Nanobody replacements against a SarA-family regulator

The target is the SarA/SarZ/Rot-like helix-turn-helix protein of Mammaliicoccus sciuri, a transcriptional regulator.

Target sequence: MNIEEVLRQNNLLYQIEKELISELEIDLEDLNIIKQVHGAESKVIELKDVFTKLKDKKGRLNIKTKTLYKRGLITKKRDIDDERKVILTIEDNQLEDVEILINYAEDIIKRYEQ

Starting nanobody: QVQLQESGGGLVQAGGSLRLSCAASGRTLSVLGMGWFRQAPGTEREFVAAIRTHSGITYYADSVKGRFTISIDKAKNTVYLQMNSLKPEDTAVYYCAAALGNPTSDNYQYWGQGTQVTVSS

Folding the sequences together gives this model.
């Protein structure tokens, strides 16, 4: 991969992110968080594991997870067995809306393929 | 997940006013937009007005600009359509709808049952 290809792909991601924000009020980091929770077993994942997978070095994802749960796209709660652990989940009553949002985001991304 | 109930329709004389209400219940936090559509017999459903639920930005079809006003009461999860200077061509079934994305797109996932508005000459 050369410099021109890197710059082209960066511009592509920038355009995709602009449309995600315009259409869904989420950016790529928001989408990545949603995908991590949606892809987890039983739609449950520890917050620390999401930060580790996304390589969050400055705790920026705390603000994004708060925004997402205020929008009703994820649920944030303490673990039953260890109240020091924070978990993210997509509850059964959230799942349809989240899958509609994911499909919408995939359709947006497809516009930039070919 | 989101249930929508319209009310406030009825018979009104041309030049009159009506206020439609749409009460939203269920999981409304994910809703980014609320809109009103209408359908007269023998026509396609057409966009009337929409509002972004967080920012309050509003959108109107050209045919209703200056006569209709959309608003939202977030505490009641209710959207309103104030219809002034009504004309016979405004006669239709009015539907409330909710969008999980941009309300100016064909992106409405939840719909009410409709309420009849009839404007007599």
């Amino acid at each position: 991969m050369n410099i021109e290809e890197v710059l082209r792909q960066n511009n592509l991601l920038y355009q995709i992110e602009k449309e995600l924000i315009s259409e869904l009020e989420i950016d790529l980091e928001d989408l990545n968080i949603i995908k991590q929770v949606h892809g987890a077993e039983s739609k449950v994942i520890e917050l620390k594991d999401v930060f580790t997978k996304l390589k969050d070095k400055k705790g920026r994802l705390n603000i994004k997870t708060k925004t997402l749960y205020k929008r009703g796209l994820i649920t944030k709660k303490r673990d039953i067995d260890d109240e020091r652990k924070v978990i993210l989940t997509i509850e059964d009553n959230q799942l349809e809306d989240v899958e509609i949002l994911i499909n919408y985001a995939e359709d947006i991304i497809k516009r930039y393929e070919q | 997940q989101v249930q929508l109930q319209e009310s406030g329709g009825g018979l009104v004389q041309a030049g009159g006013s009506l206020r439609l209400s749409c009460a939203a219940s269920g999981r409304t936090l994910s809703v980014l937009g609320m809109g009103w559509f209408r359908q007269a017999p023998g026509t396609e459903r057409e966009f009337v007005a929409a509002i972004r639920t967080h920012s309050g930005i509003t959108y109107y079809a050209d045919s209703v600009k200056g006569r209709f006003t959309i608003s939202i009461d977030k505490a009641k999860n209710t959207v309103y359509l104030q219809m002034n200077s009504l004309k016979p061509e405004d006669t239709a079934v009015y539907y409330c709808a909710a969008a999980l994305g941009n309300p100016t797109s064909d992106n409405y996932q939840y719909w009410g049952q409709g309420t009849q508005v009839t404007v007599s000459s």

The largely helical site includes target residues S22 to E25, K70 to L73, and a stretch from N93 to Y104. Numbering is sequential along each chain, rather than by an antibody scheme. Replacements are always in the nanobody, and each mutant is compared with the baseline, the best design so far. All structures and binding outcomes are computed, not measured.

Problem: In CDR2, R52 hydrogen-bonds to the backbone of target S22 and forms a salt bridge with target E25. In CDR3, Q109 rests on target I100. What does R52->K + Q109->D do?

Solution: The mutant is predicted to bind better and becomes the baseline. K52 makes no lasting contact here, while D109 packs against and hydrogen-bonds to target Y104. A carboxylate suits a tyrosine hydroxyl, but neither replacement can be credited alone.

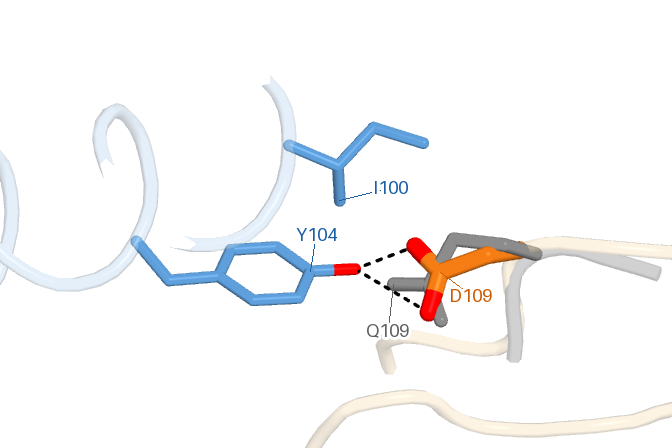
Q109->D near target I100 and Y104, with the old side chain gray, the new one orange and target residues blue. The close-ups each come from a single predicted structure, whose polar contacts are dashed; a bond that most other predictions lack is treated as absent in the text.

Problem: I57 in CDR2 has no lasting target contact. What follows from I57->T?

Solution: Predicted binding is essentially unchanged, so I57 stays. Threonine also makes no contact, which probably explains the tolerance.

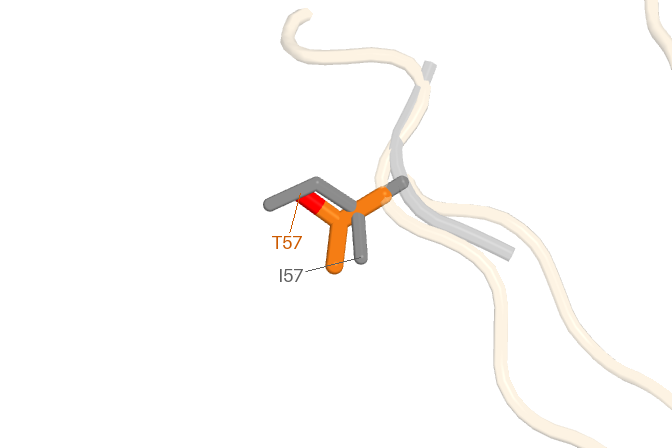
I57->T, with no target residue close enough to draw.

Problem: D106 in CDR3 has no lasting target contact. How does D106->N fare?

Solution: It is predicted to strengthen binding and joins the baseline. Contacts do not explain this, since N106 makes none either. Removing a negative charge may help near an acidic site.

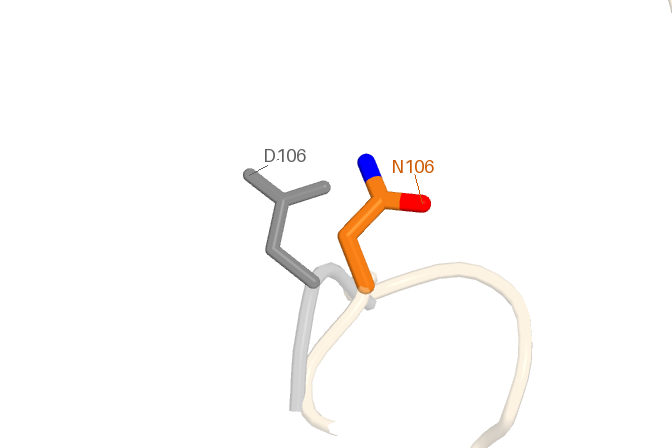
D106->N, with no target residue in drawing range.

Problem: L100 in CDR3 packs against target D97 and I100, and its backbone hydrogen-bonds to target R71. What about L100->R?

Solution: The mutant is predicted to bind far worse and is dropped. No reliable pose emerges. A long, charged side chain probably fits poorly in this partly hydrophobic spot.

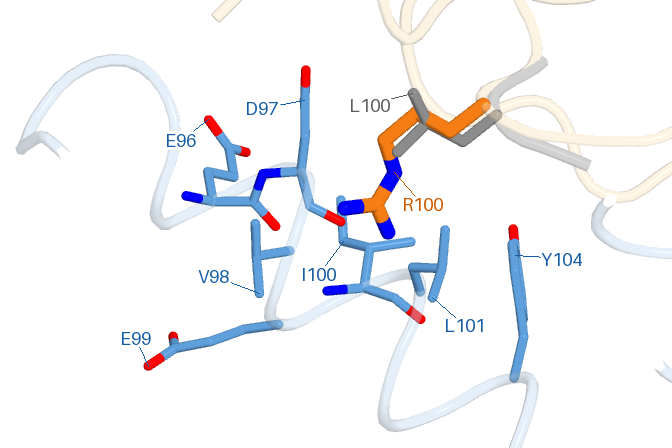
L100->R laid onto the earlier pose, near target D97, I100 and L101.

Problem: Y110 in CDR3 lies against target E96 and hydrogen-bonds to target D97. What does Y110->W do?

Solution: It is predicted to weaken binding sharply, so Y110 stays. Tryptophan packs against target I100 but loses the D97 bond, suggesting that extra ring surface cannot replace a well-placed hydroxyl.

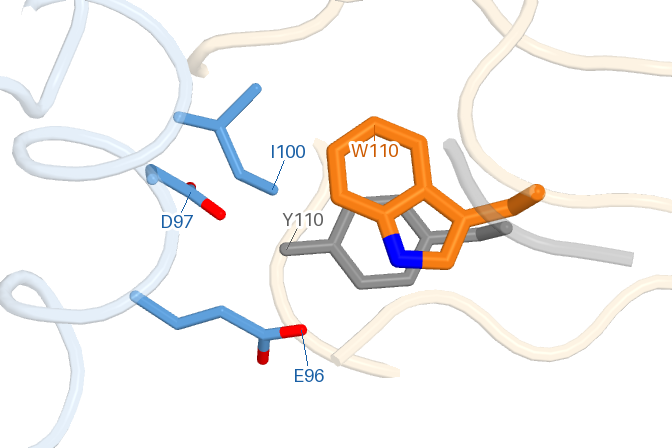
Y110->W near target E96, D97 and I100.

Problem: Nanobody L100 still contacts target R71, D97 and I100. How does L100->V compare?

Solution: This mutant is predicted to bind better and is the new baseline. Valine gives up the R71 bond but adds packing against target L101. In CDR1, R27 gains a salt bridge to target E96, and S30 trades its backbone bond with target R71 for a bond to target G72. The shorter side chain may let both loops settle more favorably.

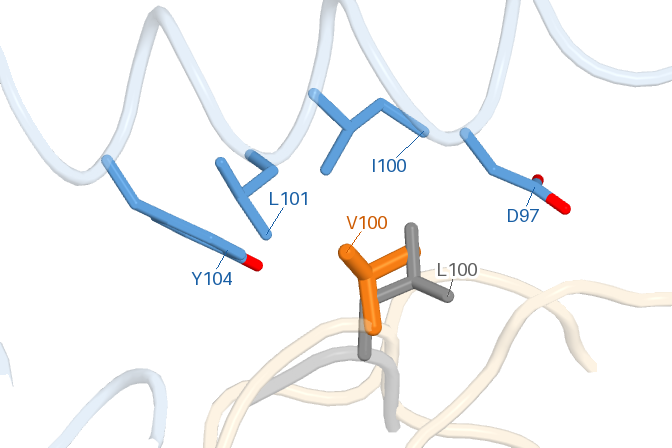
L100->V near target D97, I100, L101 and Y104.

Problem: In this baseline, K52 forms a salt bridge with target E25, and N107 in CDR3 grazes target Y104. What follows from K52->R + N107->R?

Solution: Predicted binding holds level, and neither is kept. R52 preserves the bridge, while R107 packs against target Y104 and pairs with target D107. Losses elsewhere, including nanobody D109's bond to Y104, may cancel the gains.

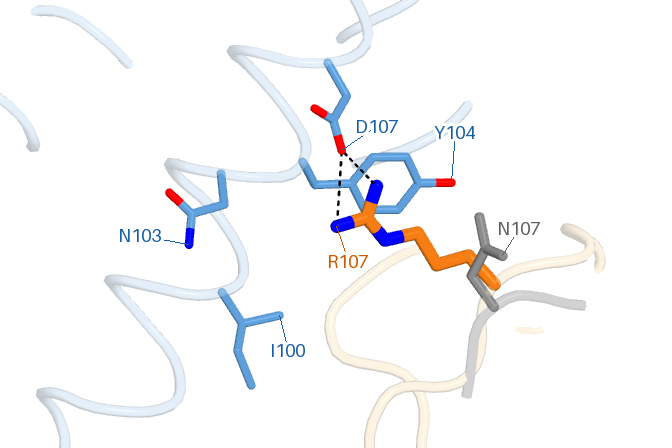
N107->R near target I100, N103, Y104 and D107.

Problem: H54 in CDR2 leans on target R71. What does H54->A do?

Solution: Little changes in predicted binding, and H54 stays. Alanine loses the contact, which therefore seems to contribute little.

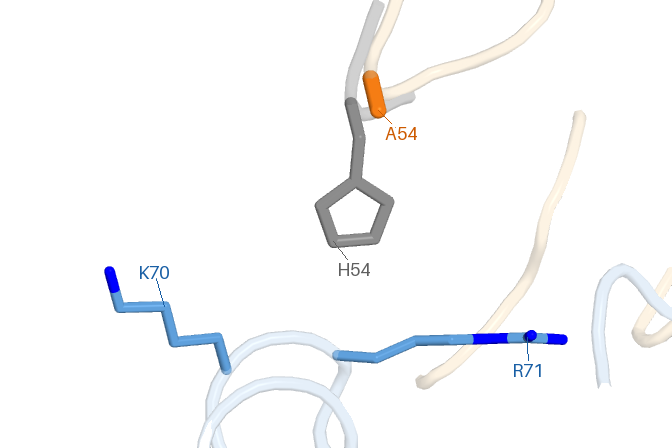
H54->A near target K70 and R71.

Problem: K52 pairs with target E25, while D109 packs against target I100 and Y104 and hydrogen-bonds to the latter. What about K52->R + D109->Q?

Solution: Together they are predicted to weaken binding greatly and are discarded. R52 keeps E25 and regains the target S22 backbone, but Q109 loses Y104, and R27 loses its bridge to target E96. Position 109 is the likelier cause, since R52 was tolerated alongside R107, though it is not isolated.

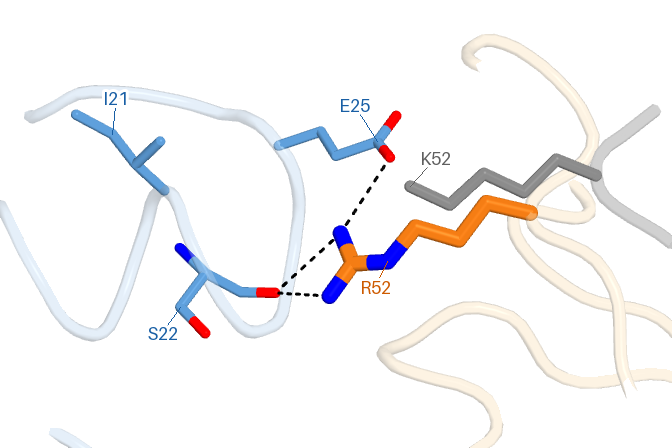
K52->R near target I21, S22 and E25.

Problem: R27 packs against target N93, hydrogen-bonds to its backbone, and forms salt bridges with target E96 and D97. How does R27->K fare?

Solution: The mutant is predicted to bind worse, so R27 stays. Lysine keeps the N93 packing and E96 bridge but loses the rest. Its amine probably cannot span the partners that arginine's broad guanidinium group reaches.

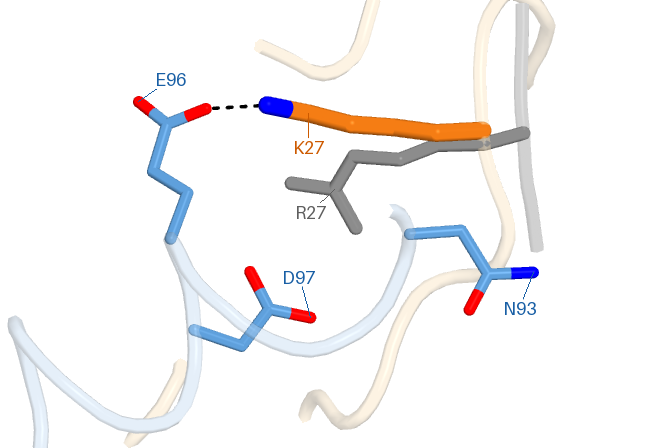
R27->K near target N93, E96 and D97.

Problem: T28 in CDR1 only brushes target N93 and D97. What follows from T28->R?

Solution: Predicted binding is about the same, and T28 stays. Arginine likewise only brushes them, apparently leaving its charge without a close partner.

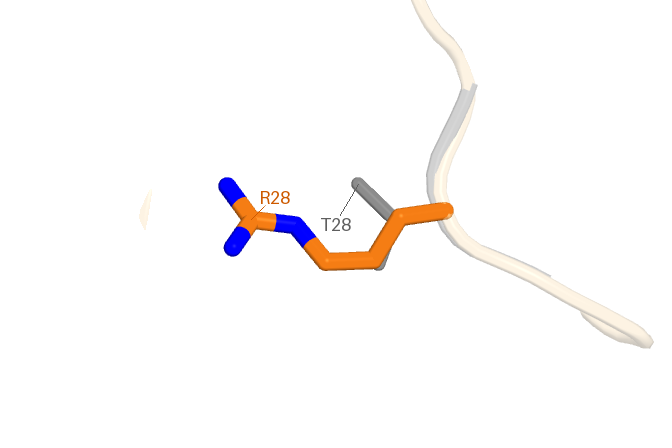
T28->R, with no target residue near enough to show.

Problem: L32 in CDR1 packs against target L24, E25 and R71, and V100 against target D97, I100 and L101. What does L32->I + V100->L do?

Solution: The pair is predicted to weaken binding and is dropped. I32 loses R71, while L100 loses L101 and regains its backbone bond to R71. Nanobody R27's salt bridges disappear. Undoing the valine could account for this, leaving isoleucine's share unclear.

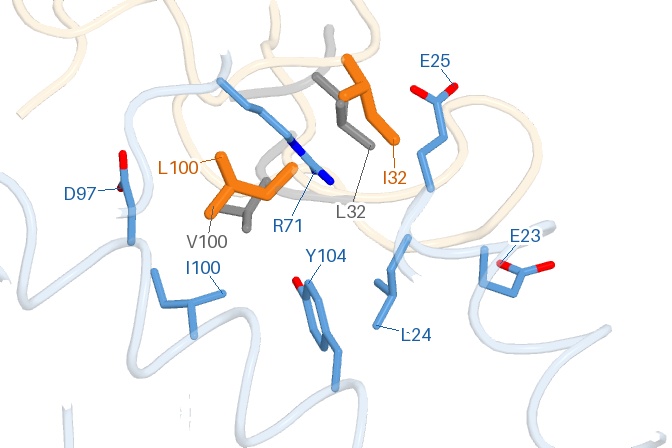
V100->L + L32->I near target L24, E25, R71, D97 and I100.

Problem: L29 in CDR1 makes only glancing contact with target D97. What about L29->R?

Solution: This mutant is predicted to bind much worse and is set aside. Arginine merely skims target R71 and G72, while R27 loses its salt bridges and S30 its G72 bond. Leucine may help shape CDR1.

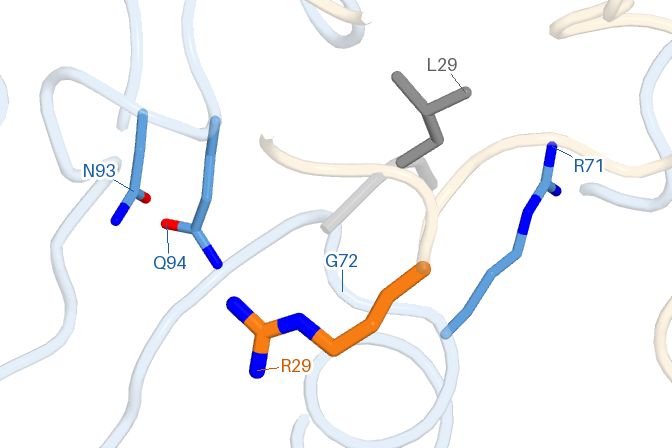
L29->R near target R71, G72, N93 and Q94, with the old binder laid onto the new pose.

Problem: R27 engages target N93, E96 and D97. N102 in CDR3 hydrogen-bonds to the backbone of target S22 and E23 and packs against E23. How does R27->K + N102->Y fare?

Solution: It is predicted to bind far worse and is not kept. The model finds no dependable pose. R27->K alone cost less, so tyrosine probably adds harm, perhaps by crowding the target backbone.

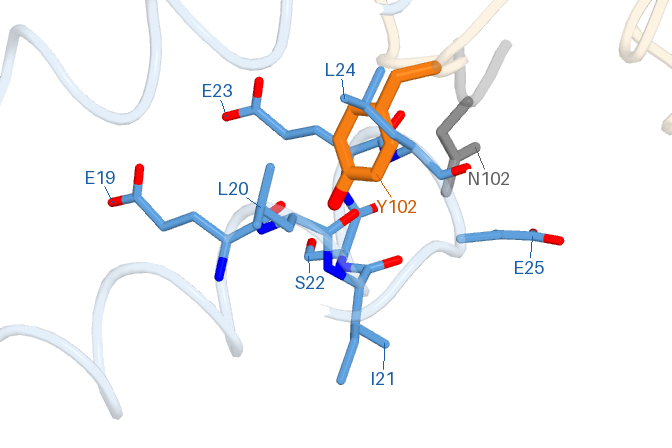
N102->Y laid onto the earlier pose, near target S22, E23 and L24.

Problem: V100 sits against target D97, I100 and L101, and D109 contacts target I100 and Y104. What follows from V100->L + D109->Q?

Solution: The mutant is predicted to bind worse, and the baseline stands. L100 loses L101, Q109 loses Y104, and R27's salt bridges break. Either replacement could contribute.

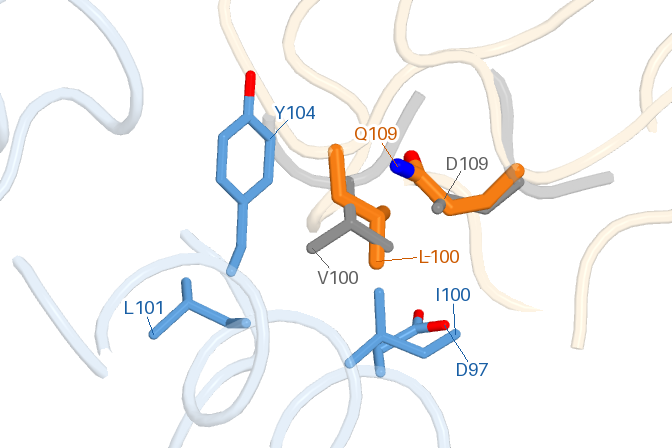
V100->L + D109->Q near target D97, I100, L101 and Y104.

Problem: R27 reaches target N93, E96 and D97. What does R27->T do?

Solution: It is predicted to weaken binding severely and is dropped. Threonine makes no lasting contact. Short and neutral, it presumably lacks the reach and charge that even lysine offers.

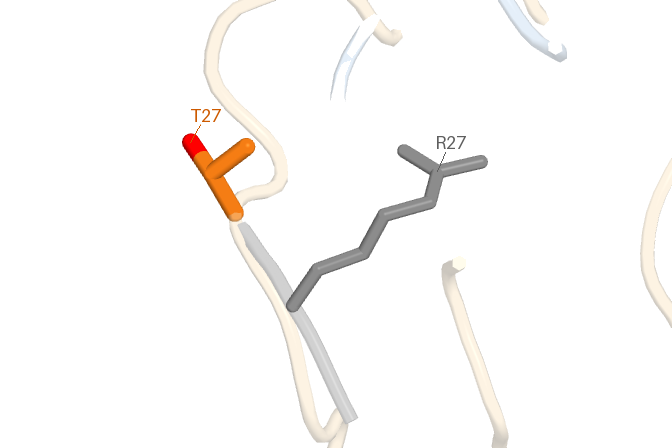
R27->T, with the old binder laid onto the new pose and no target residue close enough to draw.

Problem: R27 pairs with target E96 and D97, while V100 packs against target D97, I100 and L101. What about R27->H + V100->Y?

Solution: This mutant is predicted to bind far worse and is discarded. No trustworthy pose results. Histidine may be too short and weakly charged, and tyrosine too bulky, but their effects cannot be separated.

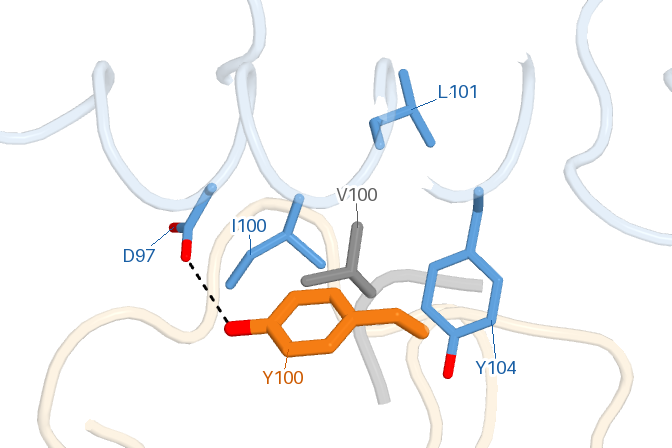
V100->Y near target D97, I100, L101 and Y104.

Problem: Y110 now packs against target E96, D97 and I100 and hydrogen-bonds to D97. How does Y110->R fare?

Solution: It is predicted to weaken binding greatly, so Y110 stays. Arginine forms a salt bridge with D97, but the ring's packing is gone and the pose shifts. R27 loses its own D97 bridge, so the arginines may compete.

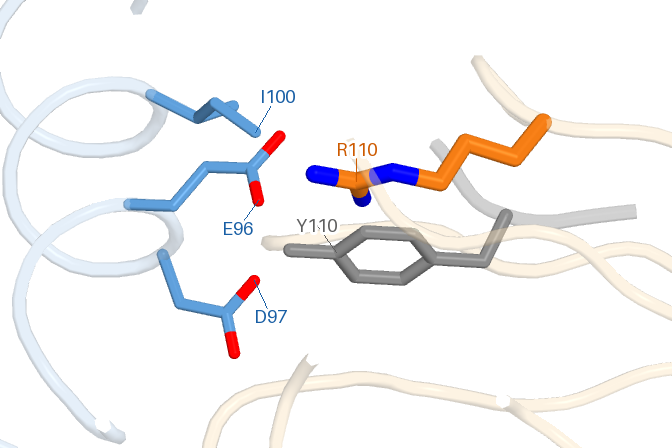
Y110->R near target E96, D97 and I100.

Problem: L29 grazes target D97, and Y110 bonds to it while packing against target E96, D97 and I100. What does L29->P + Y110->H do?

Solution: The mutant is predicted to bind much worse and is dropped. H110 keeps the hydrogen bond without the packing, P29 only brushes target R71, and R27 loses its E96 bridge. The smaller ring, a distorted CDR1 or both may be responsible.

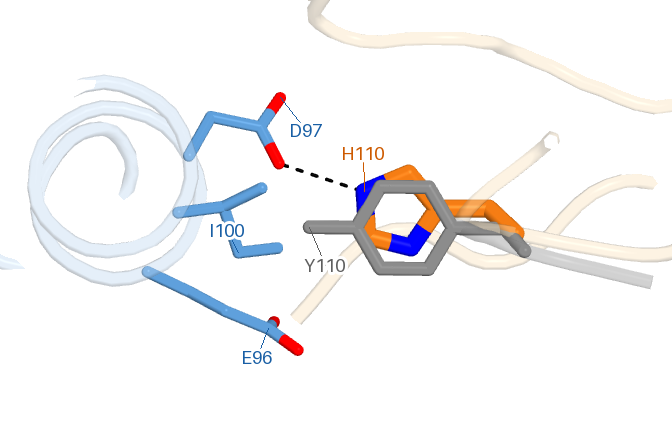
Y110->H near target E96, D97 and I100.

The best design carries R52->K + L100->V + D106->N + Q109->D. It is predicted to bind far better than the start, with a confidently modelled interface.

Final nanobody: QVQLQESGGGLVQAGGSLRLSCAASGRTLSVLGMGWFRQAPGTEREFVAAIKTHSGITYYADSVKGRFTISIDKAKNTVYLQMNSLKPEDTAVYYCAAAVGNPTSNNYDYWGQGTQVTVSS

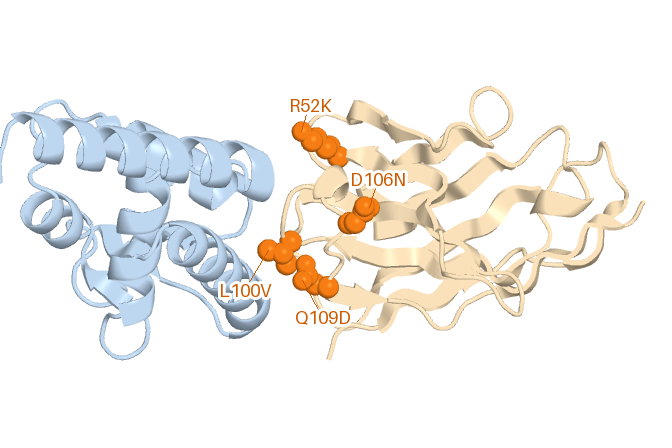
The final complex, with the target pale blue, the nanobody pale orange and side chains that differ from the start as orange spheres.

Against this target, the predictions favor a close fit to the helix bearing E96, D97, I100, L101 and Y104. On the nanobody, that means arginine at 27 for the acidic pair, compact hydrophobic valine at 100, and tyrosine at 110 for both packing and a hydrogen bond. Aspartate at 109 appears to suit target Y104, though it is never tested alone.

Around this core, the favored design has S30 by target G72, L32 against target L24, N102 along the backbone of target S22 and E23, and a positive residue at 52 for target E25. Neutral asparagine is preferred to aspartate at 106, while 28, 54 and 57 tolerate the replacements tried. The predictions argue against shortening R27, replacing L29 or Y110, and adding bulk at 100 or, less certainly, 102. Even at this acidic site, extra arginines bring no predicted gain.